Side chains at the interface of a minibinder and a Roadblock/LAMTOR2 protein

The target was a Roadblock/LAMTOR2 domain-containing protein from Desulfuromonadales, possibly a single domain of it. Its binding site combined a largely hydrophobic helical surface with an exposed strand edge.

Target sequence: MPFKHLLTPLVESGQGVSCAIIADWDGEAVDWFSLWAEMDDLKIFGAHQGILLSHFRRCLNESRFGPIEEIVIRTESVDWFVFPITTEYYLALCADSDRFSALIRQAARLCVEELRLEFEA

Starting binder, 73 residues: MRRRRPFSKETRERLRRILLDFFGDLLFLAPLRAPSDDDGGSRRVYIRIKSDNGYEVSFNLSLDDDDLSVRFQ

Modelled complex:
């Protein structure tokens, strides 16, 4: 898996991130690292996120909203943070709902920049 | 740059439709499942979308007794 070296530090940072997924906007997972035992559920959820986000992106572009920078999905148990990497790929992180942190966002954006360089190299 | 209302009424309705279509997927596929109970319990999802140019939109989705609602923020 060619990107685990970039994903592992996000999850092992101790900031409550339990999963990091790189996927395309059709929801196909490219690479991931997770503390969760049920990896198939994470891939399925990641795929549904991509499909939902593609619908949002299309609708918002028609409304002059501009390119999406970040999507946050908050639930009672976990939060998901989604960051576009390129026009074709995004990074999604899962974290404990009690652990919203500017540090998680900062680390994610640095990771996205490294990933962007890898995808565009 | 002055903040503006980012969306027409039609665009907001389309976004609402997308959220309603995918609400079950958001609740079903992850640790978002409620424990088994007989009243359905309240389940809530908050979604925020931010653009590079500073626009934001957010939604609150809730399911109470099989009634789904969506509210723009």
């Amino acid at each position: 898996m060619p990107f685990k070296h970039l994903l592992t530090p996000l999850v092992e940072s101790g900031q409550g991130v339990s999963c990091a997924i790189i996927a395309d906007w059709d929801g196909e997972a490219v690479d991931w690292f997770s503390l969760w035992a049920e990896m198939d559920d994470l891939k399925i959820f990641g795929a549904h996120q991509g499909i939902l986000l593609s619908h949002f992106r299309r609708c918002l572009n028609e409304s002059r909203f501009g390119p999406i920078e970040e999507i946050v999905i908050r639930t009672e148990s976990v939060d998901w943070f989604v960051f576009p990497i390129t026009t074709e790929y995004y990074l999604a992180l899962c974290a404990d709902s009690d652990r919203f942190s500017a540090l998680i966002r900062q680390a994610a954006r640095l990771c996205v920049e490294e990933l962007r360089l890898e995808f565009e190299a | 740059m002055r903040r503006r209302r980012p969306f027409s009424k039609e665009t907001r309705e389309r976004l609402r439709r997308i959220l309603l279509d995918f609400f079950g997927d958001l609740l079903f596929l992850a640790p978002l499942r409620a424990p088994s109970d007989d009243d359905g319990g309240s389940r809530r999802v908050y979604i925020r979308i931010k653009s590079d140019n500073g626009y934001e939109v957010s939604f609150n989705l809730s399911l109470d007794d099989d009634d789904l609602s969506v509210r723009f923020q």

The binder's first helix lay across target Phe45, Leu52 and Phe56, while its first strand paired with target Glu69 to Arg74, beside a loop carrying Phe65. All structures were computed, and each effect on binding was a model's judgment of the interface rather than a measurement. Every variant altered the binder, starting from the best design so far, and was compared with that design.

The first variant changed leucine 32 to phenylalanine and lysine 50 to aspartate. Leu32 had no steady target contact, while Lys50 made backbone hydrogen bonds with target Glu69 and Glu70, near Arg109. Predicted affinity rose, and both replacements were kept. Phe32 packed against target Phe45 and Thr75, and Asp50 preserved the backbone bonds, though close to the like charge of Glu70. Either added packing or relief of repulsion from Arg109 could have helped.

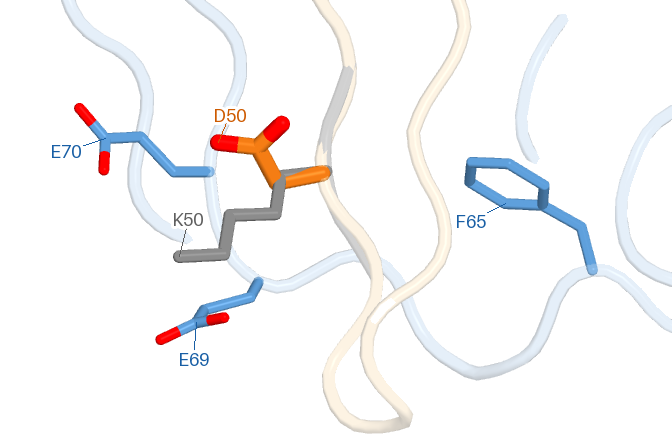
Lysine 50 to aspartate near target Phe65, Glu69 and Glu70, with the old side chain gray, the new one orange and target residues blue. Here and below, any dashes link polar atoms that lie close in one sampled model; the description keeps to bonds found in a majority of the models.

Next came leucine 26 to isoleucine and tyrosine 46 to glutamate. Leu26 touched target Phe45, and Tyr46 lay against target Arg74, sharing a backbone hydrogen bond with it. This variant was expected to be a stronger binder, and both replacements were carried forward. Ile26 reached target Leu52, while Glu46 kept only the backbone bond. An acid may have suited the neighborhood of Arg74, although no salt bridge appeared.

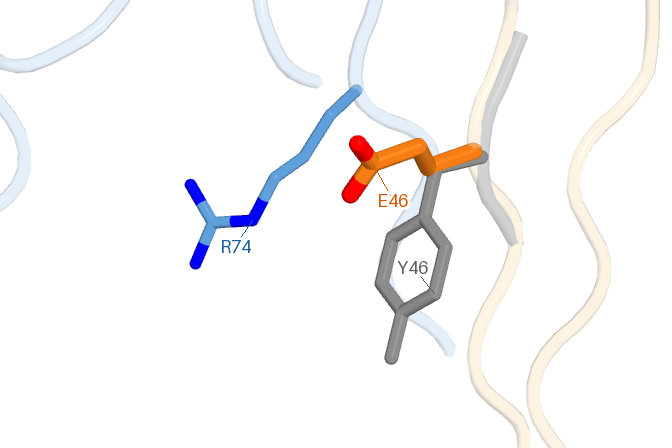
Tyrosine 46 to glutamate beside target Arg74.

Phenylalanine 32 to isoleucine was paired with aspartate 50 to glutamate. Phe32 now lacked steady contacts, and Asp50 bonded through its backbone to target Glu69 and Glu70. Predicted affinity fell. Neither position changed its contacts, but binder Arg48 lost a salt bridge to target Glu70, possibly disturbed by the longer acid nearby.

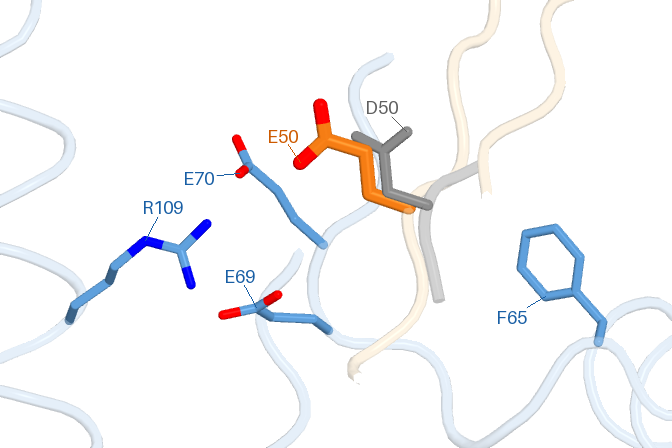
Aspartate 50 to glutamate with target Phe65, Glu69, Glu70 and Arg109.

Another variant combined phenylalanine 22 to tyrosine with alanine 30 to glycine. Phe22 rested on target Ile51 and His55, and Ala30 on target Thr75. The pair was predicted to weaken binding. Tyr22 added packing on target Leu52 and a hydrogen bond to His55, but Gly30 lost its contact. Glycine's flexibility may have loosened the binder's loop.

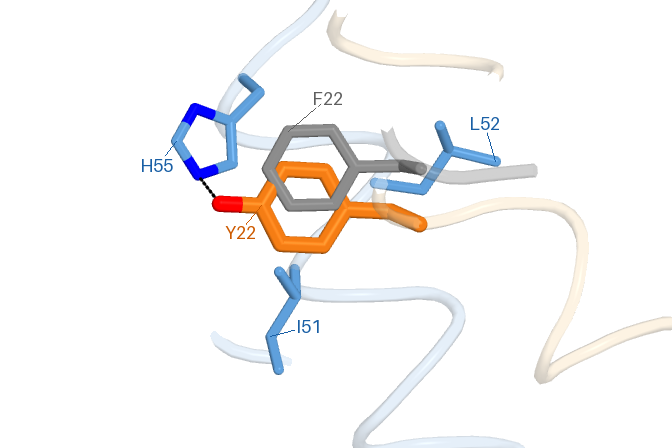
Phenylalanine 22 to tyrosine among target Ile51, Leu52 and His55.

Serine 51 to methionine came with aspartate 52 to arginine. Ser51 hydrogen-bonded to the backbone of target Phe65, while Asp52 packed and backbone-bonded with target Pro67, near Glu69. The result was expected to be a weaker binder. Arg52 retained the Pro67 contacts, and Met51 packed against target Leu60, Phe65 and Ile68 without the hydrogen bond. That bond may have mattered more than extra hydrophobic surface.

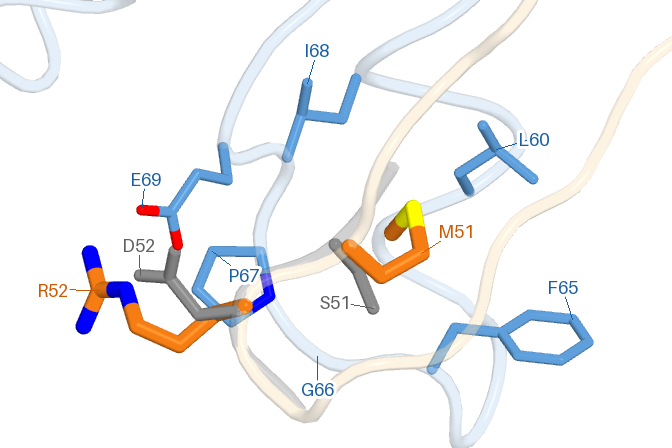
Serine 51 to methionine and aspartate 52 to arginine, with target Leu60, Phe65, Pro67, Ile68 and Glu69.

Isoleucine 49 to leucine was tested alone, at a strand position touching target Phe56 and Ile71. Predicted affinity fell sharply. Leu49 kept both contacts and added target Phe65, but the binder shifted and its Asp25 lost a hydrogen bond to target His48. Isoleucine branches at the beta carbon, which favors strands, so its shape probably mattered.

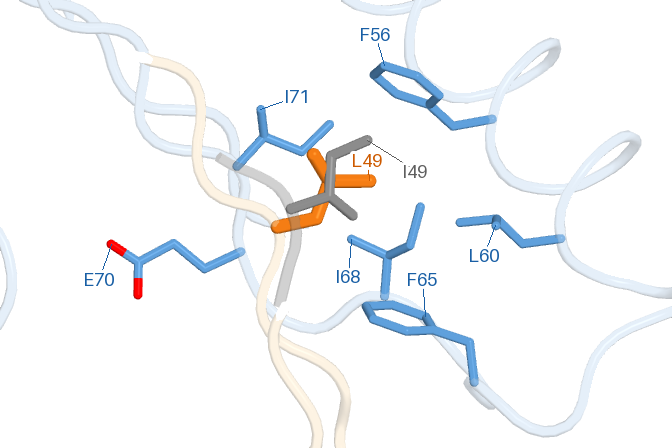
Isoleucine 49 to leucine among target Phe56, Leu60, Phe65 and Ile71.

Arginine 2 to tyrosine accompanied glutamate 46 to arginine. Arg2 formed a salt bridge with target Glu69, and Glu46 a backbone bond with target Arg74. Together they were predicted to be damaging. Tyr2 made no steady contact, Arg46 kept the backbone bond, and the binder moved on the target. The missing salt bridge or a positive charge beside Arg74 could have been responsible.

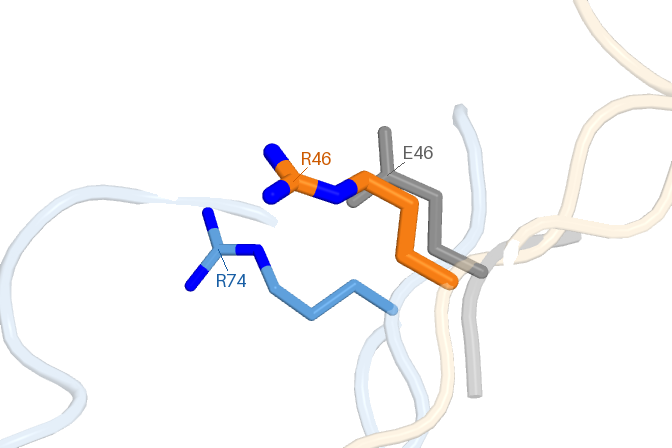
Glutamate 46 to arginine beside target Arg74.

Asparagine 53 to aspartate and tyrosine 55 to aspartate followed. Both original residues touched target Phe65, and Asn53 also met Gly66. Binding was predicted to weaken. Asp55 still reached Phe65, but Asp53 only grazed Gly66, and binder Ser51 lost its hydrogen bond. Charged groups, being costly to strip of water, probably made a poor cover for the aromatic ring.

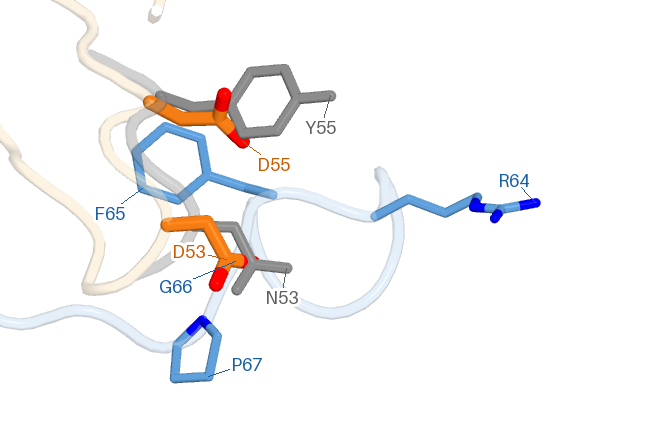
Asparagine 53 and tyrosine 55 each to aspartate, near target Arg64, Phe65, Gly66 and Pro67.

Phenylalanine 7 to lysine was joined by arginine 48 to tyrosine. Phe7 lay against target Leu60 and Phe65. Arg48 packed and backbone-bonded with target Val72 and formed a salt bridge with Glu70, despite the nearby Arg74 and Arg105. This variant was expected to be a much weaker binder. Lys7 made no steady contact, Tyr48 kept only the backbone bond, and the binder shifted. Losing hydrophobic packing and a charge pair together plausibly explained the drop.

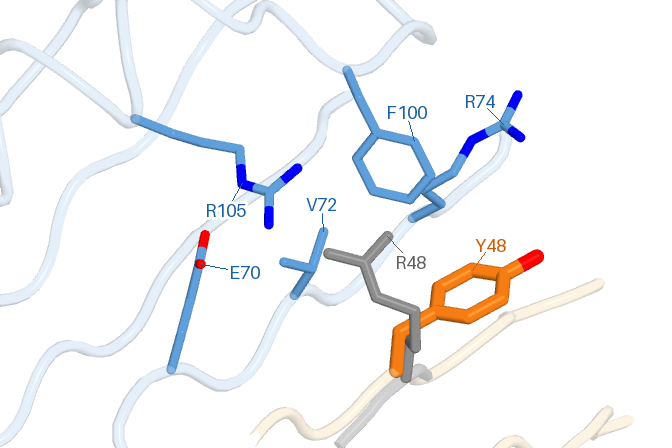
Arginine 48 to tyrosine with target Glu70, Val72, Arg74 and Arg105.

Phenylalanine 28 to tyrosine altered a helix residue resting on target Ile44 and His48. Predicted affinity fell. Tyr28 had no steady target contact, suggesting that the added hydroxyl was hard to accommodate where the plain ring had sat.

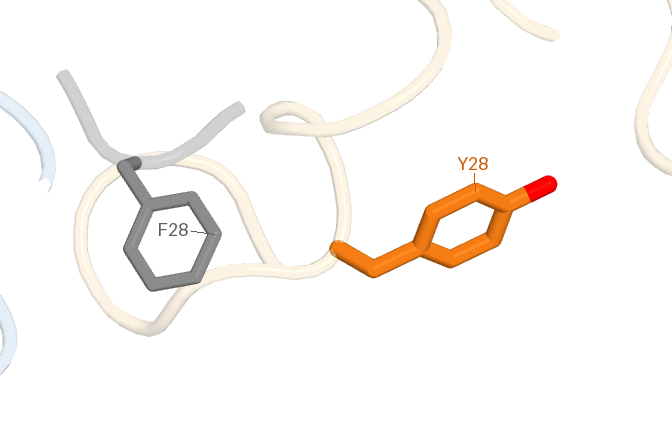
Phenylalanine 28 to tyrosine, with the old binder overlaid on the new pose and no target residue near enough to draw.

Tyrosine 55 to phenylalanine removed a hydroxyl from a ring touching target Phe65. This was predicted to weaken binding. Phe55 kept the contact, but binder Asp52 and Asn53 stopped packing on target Pro67 and Phe65, respectively. The hydroxyl may have helped organize the binder's turn.

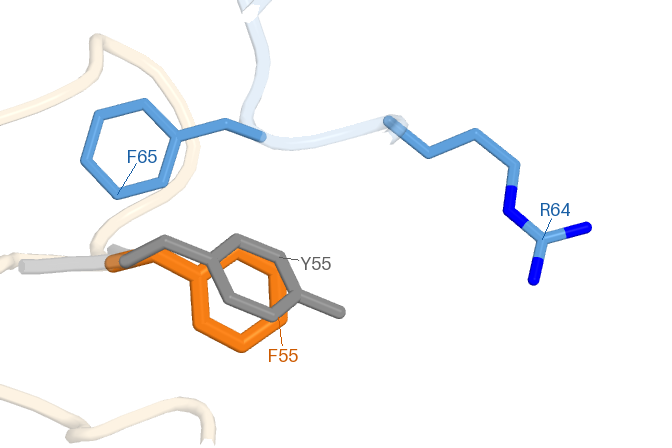
Tyrosine 55 to phenylalanine beside target Arg64 and Phe65.

Phenylalanine 59 to isoleucine changed a second-strand residue with no steady target contact. The replacement was predicted to be advantageous and was kept. Ile59 only brushed target Phe56, and contacts elsewhere were both gained and lost, so they offered no clear explanation. The smaller side chain may have let the binder settle differently.

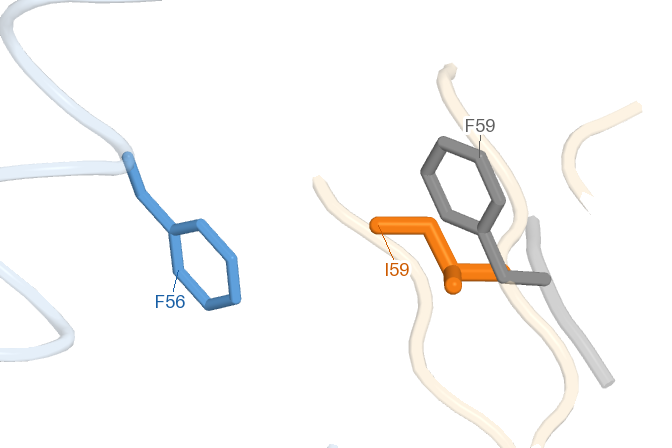
Phenylalanine 59 to isoleucine near target Phe56.

Arginine 14 to asparagine was combined with phenylalanine 32 to isoleucine. Arg14 formed a salt bridge with target Glu62. Phe32 by now packed against target Trp36, Phe45, Thr75 and Val78, with a backbone hydrogen bond to Ser77. Predicted affinity fell steeply. Asn14 merely grazed target Cys59, and Ile32 had no steady contact. Either loss could have been costly.

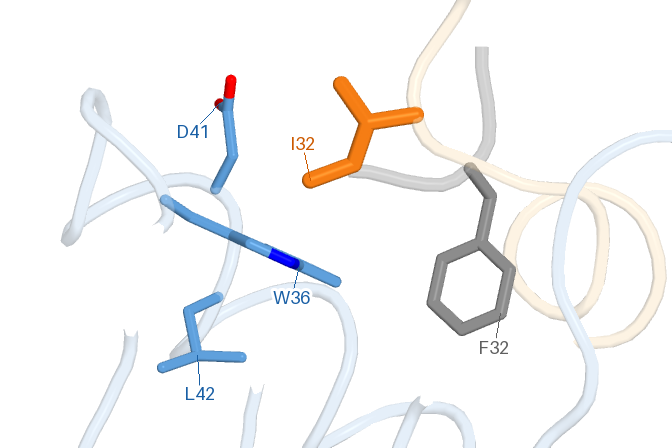
Phenylalanine 32 to isoleucine near target Trp36, Asp41 and Leu42, with the old binder overlaid on the new pose.

Phenylalanine 32 to tyrosine was tried with asparagine 53 to threonine. Phe32 held those same contacts, while Asn53 packed on target Phe65 and hydrogen-bonded to its backbone. The pair was predicted to be severely damaging. Thr53 kept only the hydrogen bond, and Tyr32 scarcely reached target Val78. The patch seemed to prefer an unmodified phenyl ring, though no variant changed position 32 alone.

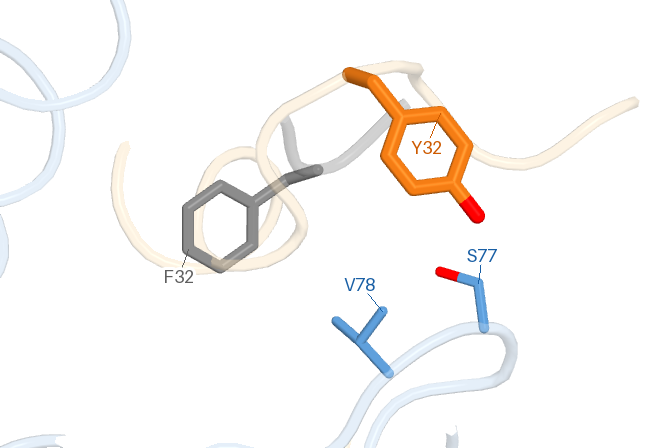
Phenylalanine 32 to tyrosine near target Ser77 and Val78.

Isoleucine 49 to leucine was then tested in the newer background, where Ile49 touched target Phe56, Leu60 and Ile71. A far weaker binder was expected. Leu49 again added target Phe65, while binder Arg2 lost its salt bridge and Arg5 its contacts with target Ser63 and Phe65. The repeated result suggested that shape outweighed an additional contact.

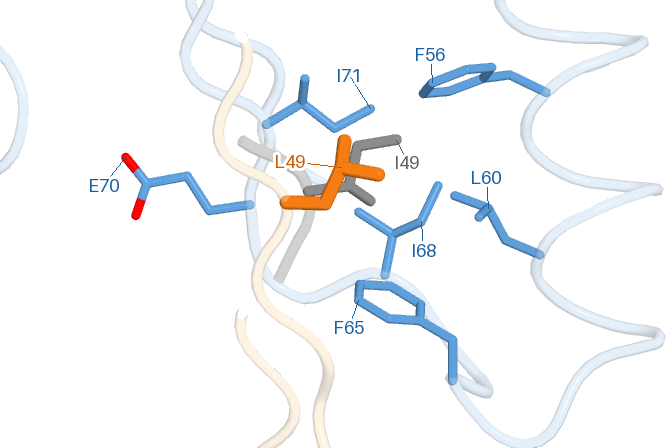
Isoleucine 49 to leucine in the newer background, among target Phe56, Leu60, Phe65 and Ile71.

Isoleucine 18 to valine came with valine 45 to lysine. Ile18 touched target His55, and Val45 target Thr75. Predicted affinity fell greatly. Both contacts survived and Lys45 gained a salt bridge with target Glu76, although binder Arg2 and Arg5 lost their holds. The local contacts did not explain the decline.

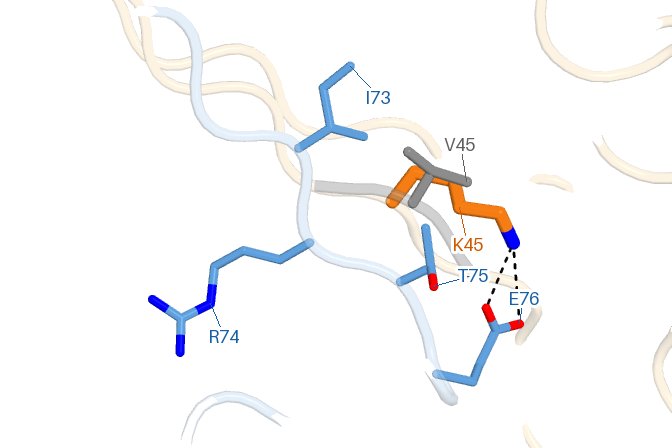
Valine 45 to lysine with target Ile73, Arg74, Thr75 and Glu76.

The best design overall carried Ile26, Phe32, Glu46, Asp50 and Ile59. It had a confidently modelled interface and was predicted to bind far more strongly than the starting design.

Final sequence: MRRRRPFSKETRERLRRILLDFFGDILFLAPFRAPSDDDGGSRRVEIRIDSDNGYEVSINLSLDDDDLSVRFQ

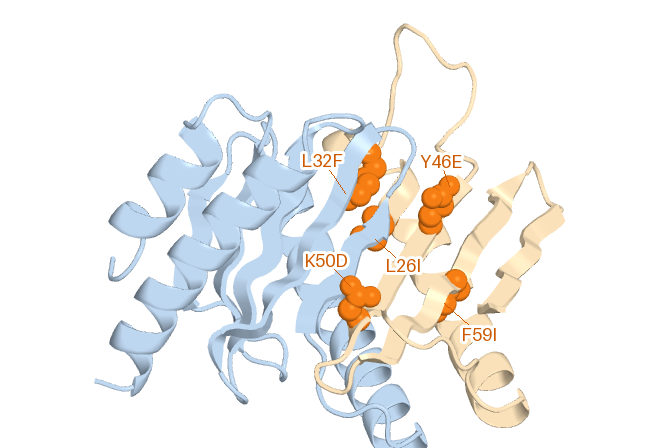
The final complex, with the target pale blue, the binder pale orange and side chains differing from the start as orange spheres.

The predictions favored hydrophobic coverage along the site: binder Phe7 by target Leu60 and Phe65, Phe22 by target Leu52, and Phe32 by target Trp36 and Phe45. They also favored backbone pairing with the target's strand edge, with binder Ile49 facing target Phe56 and Ile71. Around target Phe65, they preferred the neutral polar binder residues Ser51, Asn53 and Tyr55. Favored designs had binder arginines at 2, 14 and 48 and acids at 46 and 50, though these were only tested in paired replacements.

The clearest choices to avoid, each tested alone, were leucine at binder position 49, tyrosine at 28 and phenylalanine at 55. Paired replacements also argued against isoleucine or tyrosine at 32, lysine at 7 and acids against target Phe65. Throughout, the predictions favored side chains that fitted their place over those that merely added a contact.